# Shaping a minibinder for an LA2681-like HEPN domain

The target is an LA2681-like HEPN domain-containing protein.

Target sequence: MDSEKQFPTFDCMISNTQEPYDSEVENYFINAQYLAIELNNLRLLDREWSANYVKMIKFLSDLSDSIIYKKSPPSHDFLVDLAMGEETEDSSSERLLRSQNPLVGNLMRAALKARELMFWFVRLSKETRFAEGFNINSYEGLPFLRLVLVYRSIVLSK

Starting minibinder: MSEREEREQRQYKDLLLWIADSPEGDLAEEARIERRIYRHFREKYGNSNSPYAELASYYPFLSDEQRERIEEFAEEVPLAREALEIVLEYERE

In silico complex, binder last:
């Protein structure tokens, strides 16, 4: 077994912060942990995409590190490739909610968590917590993560 | 960053946070619109992303008051206007 690919965690990020206790900072990292937990559940249940979920969890961990240590954000190119390369028919949230595939519900919940995390990310950006030169207005890592999860749910709902 | 660009960024962030307090729209439909905006901007501007795709993609599911504020923002910010035009074209389909 390849032990070098251990599941990333967010615990060290919270313990290493030098910032004052702040409900917006705490809410961002708590919600990032919840999303990582959802993605890990998907990794175990949606085995076809297991490697993609590992990359998504690593992406969240690296993004949190970039906030704590004021580093450049991680690349989200793999998310762009997943989101923009998928050919799929249109669907509605009503059809997704009626799907018999339980993964669809799990994916939609994860997508909603990614949306919420994006709003916490915007809240953090008002406090200048990013590396110099990072442009939050053009950063799309969390939006693309949400997009990938929605499109995976659409594919599986068919 | 210019004083105008700083004002535009503050307005954009404020609008996004105002939307965060609103009822959720159709997540699948929002994603389809957002993907269309991203494809347009990537085709036209290369790897540059649309800085306003998130805001524009929510537009069809917002209140009249919120939509009016986004329209006002788009009148002053050309890239936001371009994104919004894609949304309006999508709605006519």
């Amino acid at each position: 077994m390849d032990s070098e690919k251990q599941f990333p965690t967010f615990d060290c990020m919270i313990s290493n912060t030098q910032e004052p206790y702040d409900s917006e900072v705490e809410n961002y990292f708590i919600n990032a942990q919840y999303l990582a937990i959802e993605l890990n559940n998907l990794r175990l249940l949606d085995r076809e995409w297991s490697a993609n979920y590992v990359k998504m969890i690593k992406f969240l961990s690296d993004l949190s590190d970039s906030i704590i240590y004021k580093k450049s954000p991680p690349s989200h190119d793999f998310l762009v490739d997943l989101a923009m390369g998928e050919e799929t028919e249109d669907s509605s949230s009503e059809r997704l909610l009626r799907s018999q595939n339980p993964l669809v519900g799990n994916l939609m919940r994860a997508a909603l968590k990614a949306r919420e995390l994006m709003f916490w990310f915007v809240r953090l950006s008002k406090e200048t917590r990013f590396a110099e030169g990072f442009n939050i207005n053009s950063y799309e890592g969390l939006p693309f993560l949400r997009l990938v999860l929605v499109y995976r749910s659409i594919v599986l709902s068919k | 960053m210019s004083e105008r660009e700083e004002r535009e960024q503050r307005q954009y962030k404020d609008l996004l946070l105002w939307i965060a307090d609103s009822p959720e729209g159709d997540l699948a439909e929002e994603a389809r619109i957002e993907r269309r905006i991203y494809r347009h901007f990537r085709e036209k501007y290369g790897n540059s992303n649309s800085p306003y795709a998130e805001l524009a993609s929510y537009y069809p599911f917002l209140s009249d008051e919120q939509r009016e504020r986004i329209e006002e923002f788009a009148e002053e910010v050309p890239l936001a206007r371009e994104a919004l035009e894609i949304v309006l074209e999508y709605e006519r389909e």

All structures and outcomes here are computed predictions, plausible but unverified by measurement.

## Helix 2 and its surroundings

The binder's Leu27 lies against the target's Leu112 and Val150, while its Glu34 pairs with target Arg146. Is a candidate with Leu27 to Gln and Glu34 to Asp better, worse or the same for binding? About the same, by prediction. Gln27 keeps Leu112 and hydrogen-bonds to the target's Met108 backbone, and Asp34 preserves the salt bridge, so both seem adequate stand-ins. Only an improvement is carried forward, so the starting sequence remains the working design.

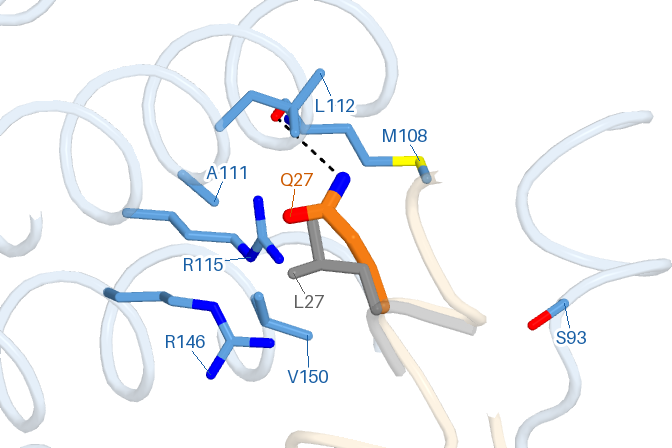
Leu27 to Gln near target Met108, Leu112 and Val150, with the old side chain gray, the new one orange and target residues blue. Each close-up shows one of several predicted models, with close polar atoms joined by dashes; the description keeps to bonds found in a majority of the models.

Binder Asp26 and the Leu27 backbone hydrogen-bond to target Ser93, and binder Tyr58 rests on target Arg115 and Phe119. What are Asp26 to Thr, Leu27 to Trp and Tyr58 to Lys likely to do to binding? Likely diminish it. Trp27 reaches more hydrophobic surface, but Thr26 loses its hydrogen bond, and Lys58 sits near the target's Arg115 and Arg146, which probably repel it.

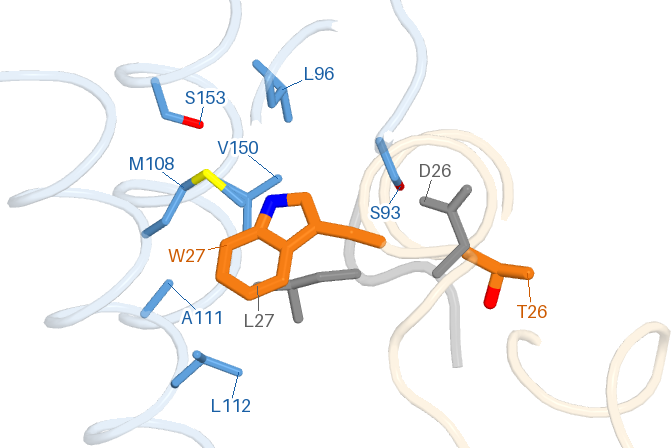
Leu27 to Trp and Asp26 to Thr, with target Ser93, Leu96, Met108 and Leu112.

The binder's Ala20 meets target Phe119, its Arg35 lies along target Met84, Leu147 and Tyr151, and its Ser50 backbone bonds to target Glu140. True or false: Ala20 to Ile, Arg35 to Tyr and Ser50 to His would boost affinity. False; predicted affinity falls sharply. Ile20 and His50 keep their partners, while Tyr35 loses Leu147 and a hydrogen bond to the target's Glu86 backbone. A rigid ring may replace a flexible chain poorly, though any of the three could contribute.

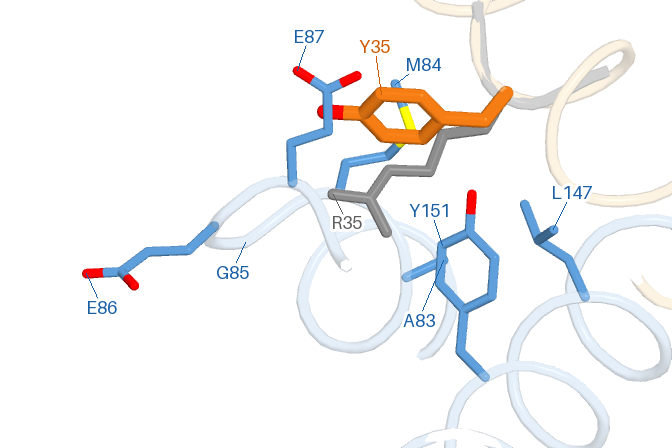
Arg35 to Tyr among target Met84, Glu86, Glu87 and Tyr151.

Binder Leu16 grazes target Phe119 and Val122, Arg32 bonds to the target's Ser91 backbone, and Glu54 meets target Met118, Pro143 and Arg146. Do Leu16 to Asp, Arg32 to Ile and Glu54 to Asp leave binding better, worse or the same? Far worse, in the prediction. Asp16 sets a charge against hydrophobic Val122, Ile32 touches Ser91 without a hydrogen bond, and Asp54 loses steady contact. Each is a plausible cost.

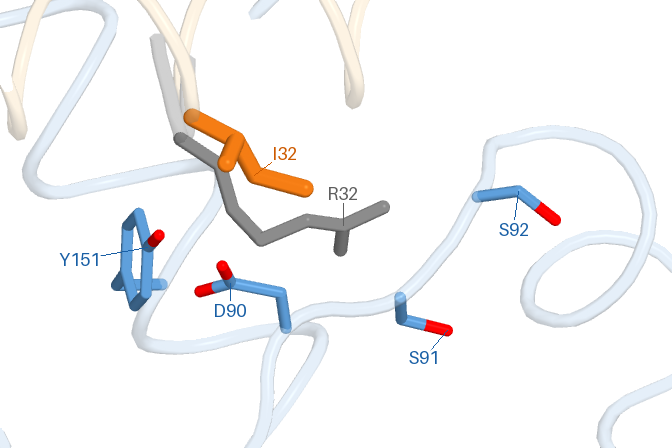
Arg32 to Ile beside target Asp90 and Ser91.

## The loops flanking helix 2

The binder's Arg39 bonds to the target's Met84 backbone and pairs with its Glu87; binder Asn49 touches target Glu140. What should we expect of Arg39 to Lys with Asn49 to Asp? Little change in predicted binding. Lys39 keeps the salt bridge, and Asp49 gains a hydrogen bond to target His76, perhaps offsetting the lost backbone bond.

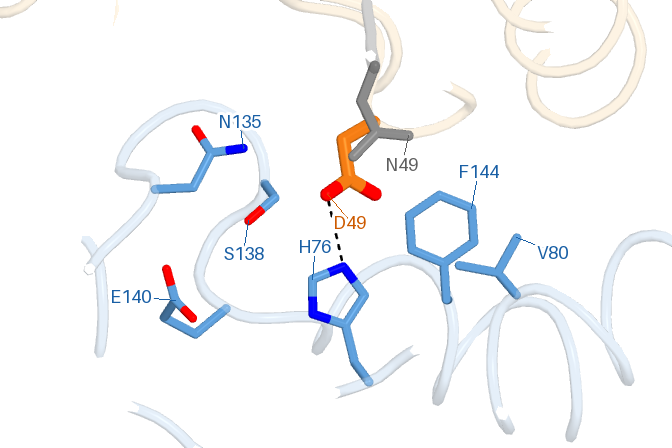
Asn49 to Asp near target His76, Ser138 and Glu140.

Binder Gln11 has no lasting target contact, while Glu24 forms a salt bridge with target Arg115. True or false: Gln11 to Arg and Glu24 to Pro would raise affinity. True, predicted affinity goes up, and both enter the working design. Pro24 leans against Arg115, and Arg11 has no steady partner. Proline restricts the backbone and may stiffen the loop usefully, but its effect cannot be separated from that of Arg11.

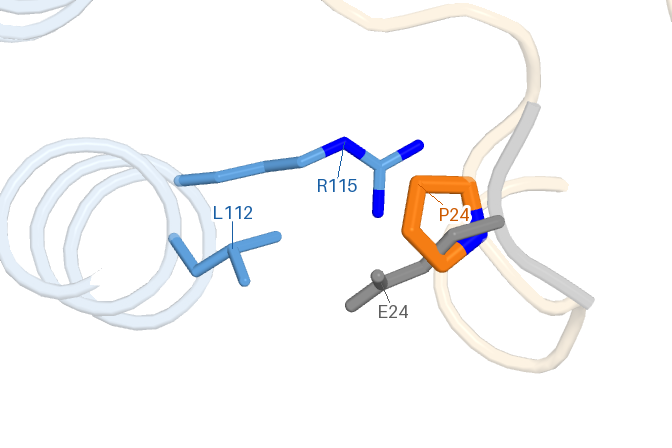
Glu24 to Pro beside target Leu112 and Arg115.

## Along helices 1 and 2

The binder's Tyr12 touches target Asn137, its Leu17 covers target Val122 and Arg123, and its Pro24 meets target Arg115. With Tyr12 to Leu, Leu17 to Glu and Pro24 to Gly, is binding better, worse or unchanged? It is predicted to be worse. Glu17 pairs with target Lys126 but leaves Val122, and Leu12 and Gly24 make little contact. Lost packing and a looser loop may outweigh the new salt bridge.

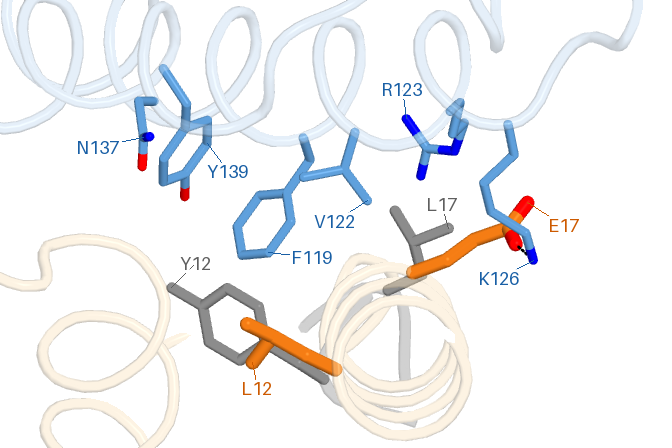
Leu17 to Glu and Tyr12 to Leu, with target Val122, Arg123, Lys126 and Asn137.

Binder Lys13 stretches past target Val122, Lys126 and Ile136 to hydrogen-bond with Ser125, and binder Ala20 faces target Phe119. What are Lys13 to Gln and Ala20 to Val likely to do to binding? Likely weaken it. Gln13 gives up Ser125 and Ile136, while Val20 adds contact with target Arg123. Shorter reach at one position or extra bulk at the other could be responsible.

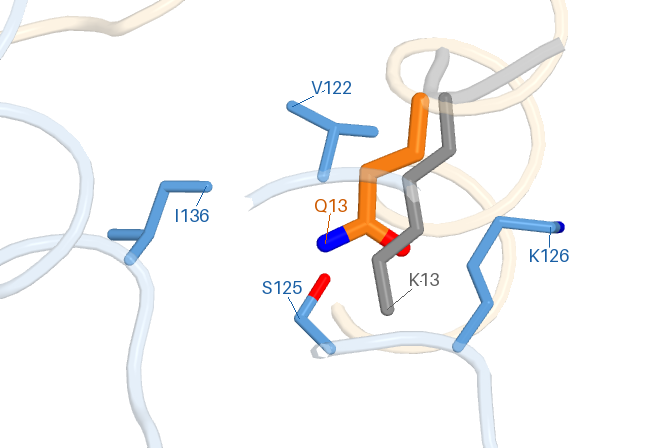
Lys13 to Gln near target Val122, Ser125, Lys126 and Ile136.

The binder's Leu27 now rests on target Met108 and Leu112, its Glu30 skims target Arg115 and Arg146, and its Glu34 pairs with that Arg146. True or false: Leu27 to Phe, Glu30 to Arg and Glu34 to Arg would strengthen binding. False; computed affinity drops steeply. Phe27 shifts toward target Leu147 and Val150, the salt bridge disappears, and Arg30 approaches Arg146. Reversing the charges beside that arginine probably accounts for some of the loss.

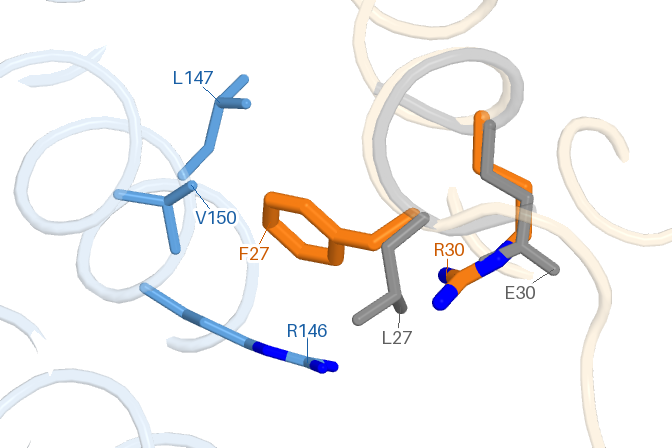
Leu27 to Phe and Glu30 to Arg near target Arg146, Leu147 and Val150, with the old binder laid onto the new pose.

Binder Ala31 nestles against target Val150 and Tyr151, while Glu54 touches target Met118 and bonds to Tyr139. Is Ala31 to His with Glu54 to Asp better, worse or the same for binding? Worse, as modelled. His31 also reaches target Leu147 and Ile154, and Asp54 hardly engages. A polar ring may suit this hydrophobic patch poorly, although the shortened acid could matter too.

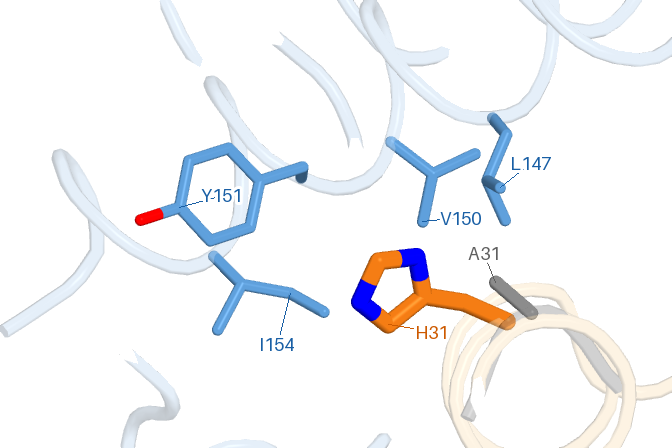
Ala31 to His among target Leu147, Val150, Tyr151 and Ile154.

The binder's Ile19 only brushes target Arg115, as its Arg42 does target Val80 and Met84. How are Ile19 to Trp and Arg42 to Ala likely to affect binding? They are expected to diminish it. Trp19 settles against target Arg115 and Phe119, and Ala42 has no steady contact. These contacts do not explain the decline.

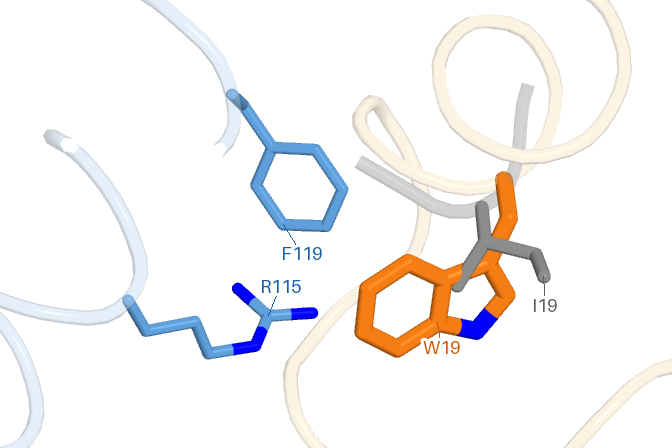
Ile19 to Trp beside target Arg115 and Phe119.

Binder Leu27 sits on target Met108 and Leu112, with Arg42 just reaching target Met84 and Tyr52 just reaching target Asn137. True or false: Leu27 to Arg, Arg42 to Lys and Tyr52 to Phe would boost affinity. False; predicted affinity goes down. Arg27 keeps Met108 but loses Leu112 and the backbone bond to target Ser93, and the other two lose their faint contacts. A charge is probably unwelcome on this hydrophobic surface, where neutral glutamine is tolerated.

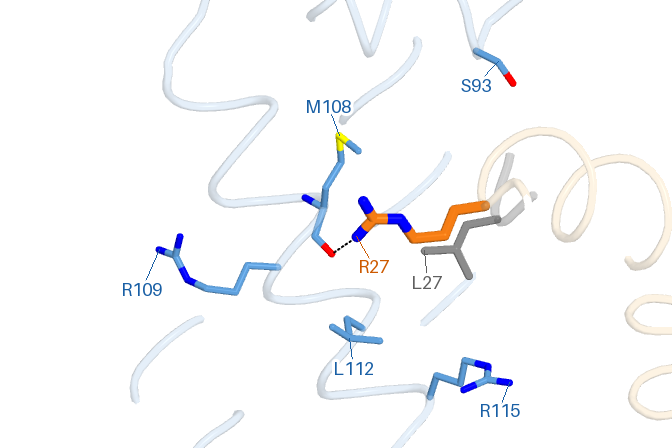
Leu27 to Arg near target Ser93, Met108 and Leu112.

## Across the helical face and its loops

The binder's Ala31 faces target Val150 and Tyr151, its Tyr38 target Met84, Phe144 and Leu147, and its Tyr58 target Phe119. Do Ala31 to Leu, Tyr38 to Trp and Tyr58 to Trp make binding better, worse or no different? Much worse, by prediction. Leu31 gains Leu147 as Trp38 loses it, and Trp58 gains target Met118. Packing is lost at binder Leu16, Leu27 and Glu54, suggesting that the combined bulk disturbs the wider fit.

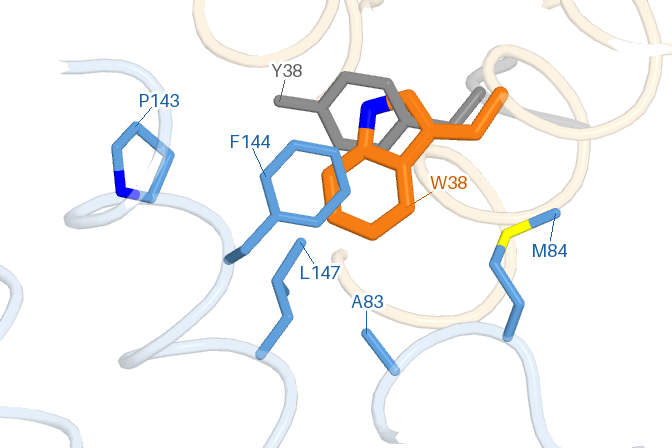
Tyr38 to Trp among target Met84, Phe144 and Leu147.

Binder Pro24 touches target Arg115, and Asp26 hydrogen-bonds to the backbone and side chain of target Ser93. What are Pro24 to Tyr and Asp26 to His likely to do to binding? Likely reduce it. Tyr24 adds target Leu112, but His26 scarcely reaches Ser93. Binder Glu29 takes over the bonding there, so the cost may lie in the loop's shape or stiffness.

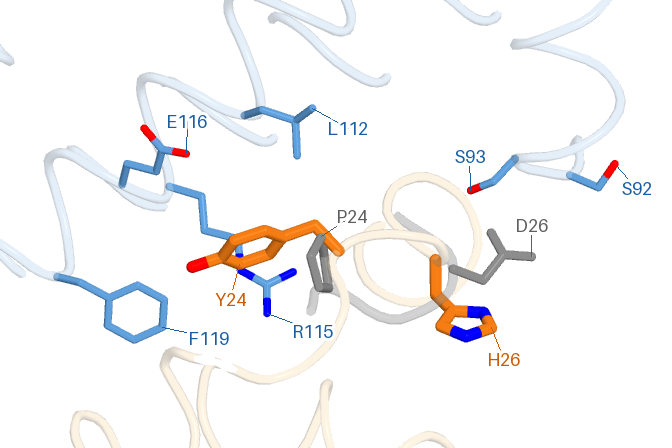
Pro24 to Tyr and Asp26 to His, with target Ser93, Leu112 and Arg115.

The binder's Lys13 bonds to target Ser125 and its Arg32 to target Ser91, while its Tyr58 meets target Phe119. True or false: Lys13 to Tyr, Arg32 to His and Tyr58 to Glu would improve affinity. False; modelled affinity falls a long way. His32 keeps its bond and adds one to target Tyr151, and Glu58 pairs with target Arg115, but Tyr13 retains only target Ile136. The new polar contacts apparently cannot make up for removing the lysine and the ring at 58.

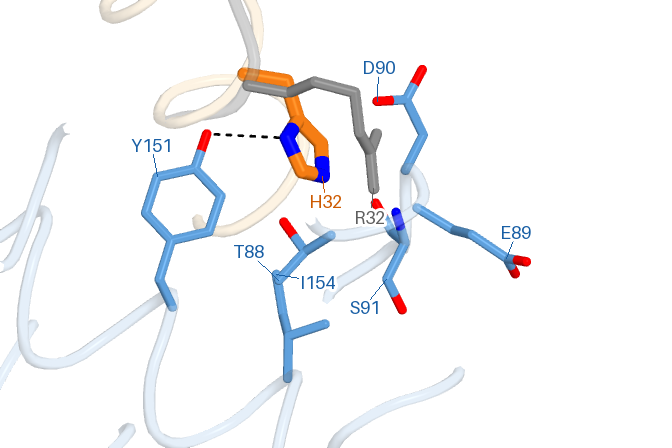
Arg32 to His near target Asp90, Ser91 and Tyr151.

Binder Asp14 pairs with target Lys126, and Glu54 contacts target Met118 and Tyr139. Is a candidate with Asp14 to Tyr and Glu54 to Ser better, worse or the same? Predicted binding is about the same. Tyr14 has no steady partner, Ser54 touches target Pro143, and binder Lys13 loses its bond to target Ser125. Neither acid nor that bond appears essential, which cautions against blaming earlier losses on any one of them.

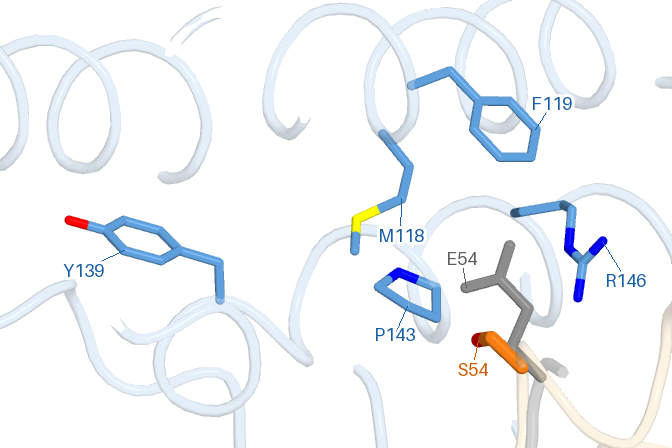
Glu54 to Ser near target Met118, Tyr139 and Pro143.

The binder's Arg35 engages target Glu86 and Glu87 and lies along Met84, Leu147 and Tyr151. Binder Tyr38 covers target Met84, Phe144 and Leu147, and binder Arg69 has no steady contact. What are Arg35 to Lys, Tyr38 to Arg and Arg69 to Ala likely to do to binding? They are predicted to enhance it, and all three join the working design. Lys35 keeps Met84 and Tyr151 and bonds to the target's Ala83 backbone. Arg38 keeps Met84 and Phe144 and forms a salt bridge with target Glu140. Long chains with positive tips plausibly suit a hydrophobic patch edged with acids, though no substitution is tested alone.

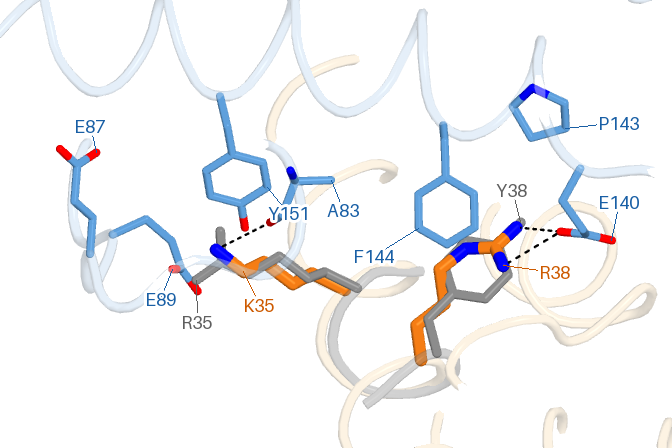
Arg35 to Lys and Tyr38 to Arg, with target Ala83, Glu140, Phe144 and Tyr151.

Binder Gln9 now has no lasting partner, while Asn49 bonds to target His76 and touches Glu140. True or false: Gln9 to Phe and Asn49 to His would boost affinity. False; predicted affinity stays roughly level. Phe9 finds target Ile136, and His49 keeps both partners and adds target Phe144. Extra packing here seems to add little.

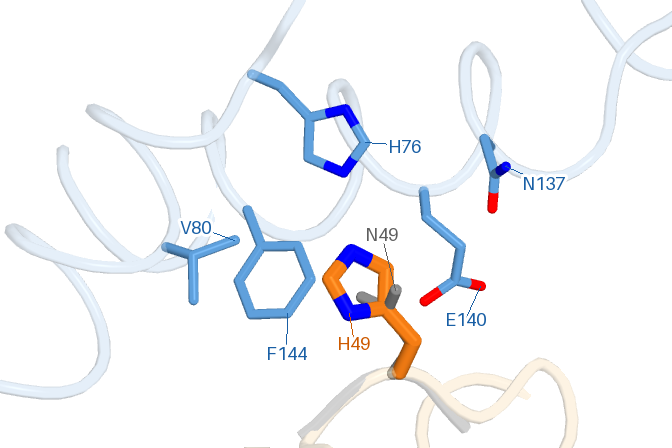
Asn49 to His near target His76, Glu140 and Phe144.

## The whole interface

The best design carries Gln11 to Arg, Glu24 to Pro, Arg35 to Lys, Tyr38 to Arg and Arg69 to Ala. It is predicted to bind better than the start, with a confidently modelled interface.

Final sequence: MSEREEREQRRYKDLLLWIADSPPGDLAEEARIEKRIRRHFREKYGNSNSPYAELASYYPFLSDEQREAIEEFAEEVPLAREALEIVLEYERE

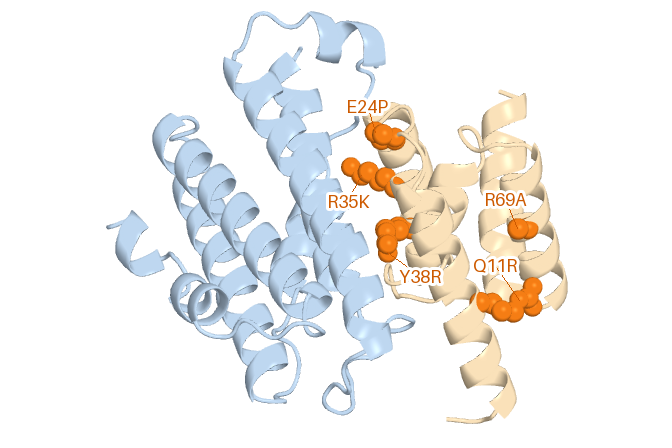
The final complex, with the target pale blue, the binder pale orange and the substituted side chains as orange spheres.

What does this target want? Since the substitutions come in groups, each preference is an inference. The predictions favor long, positive side chains at binder positions 35 and 38, lying across target Met84, with Arg38 reaching target Glu140. They favor an acid at 34 facing target Arg146, Arg32 bonding to target Ser91, and a loop with Pro24 and with Asp26 bonded to target Ser93.

For packing, they favor binder Lys13 and Leu17 over target Val122, Leu27 on target Met108 and Leu112, Tyr58 on target Phe119, and small residues at 20 and 31. Binder positions 9, 14, 39 and 49 look more forgiving, and 54 accepts serine, although both candidates with aspartate there fare worse.

The predictions discourage positive charge at binder positions 27, 30, 34 and 58, acids in place of the leucines on helix 1, and bulk added merely to touch more of the target.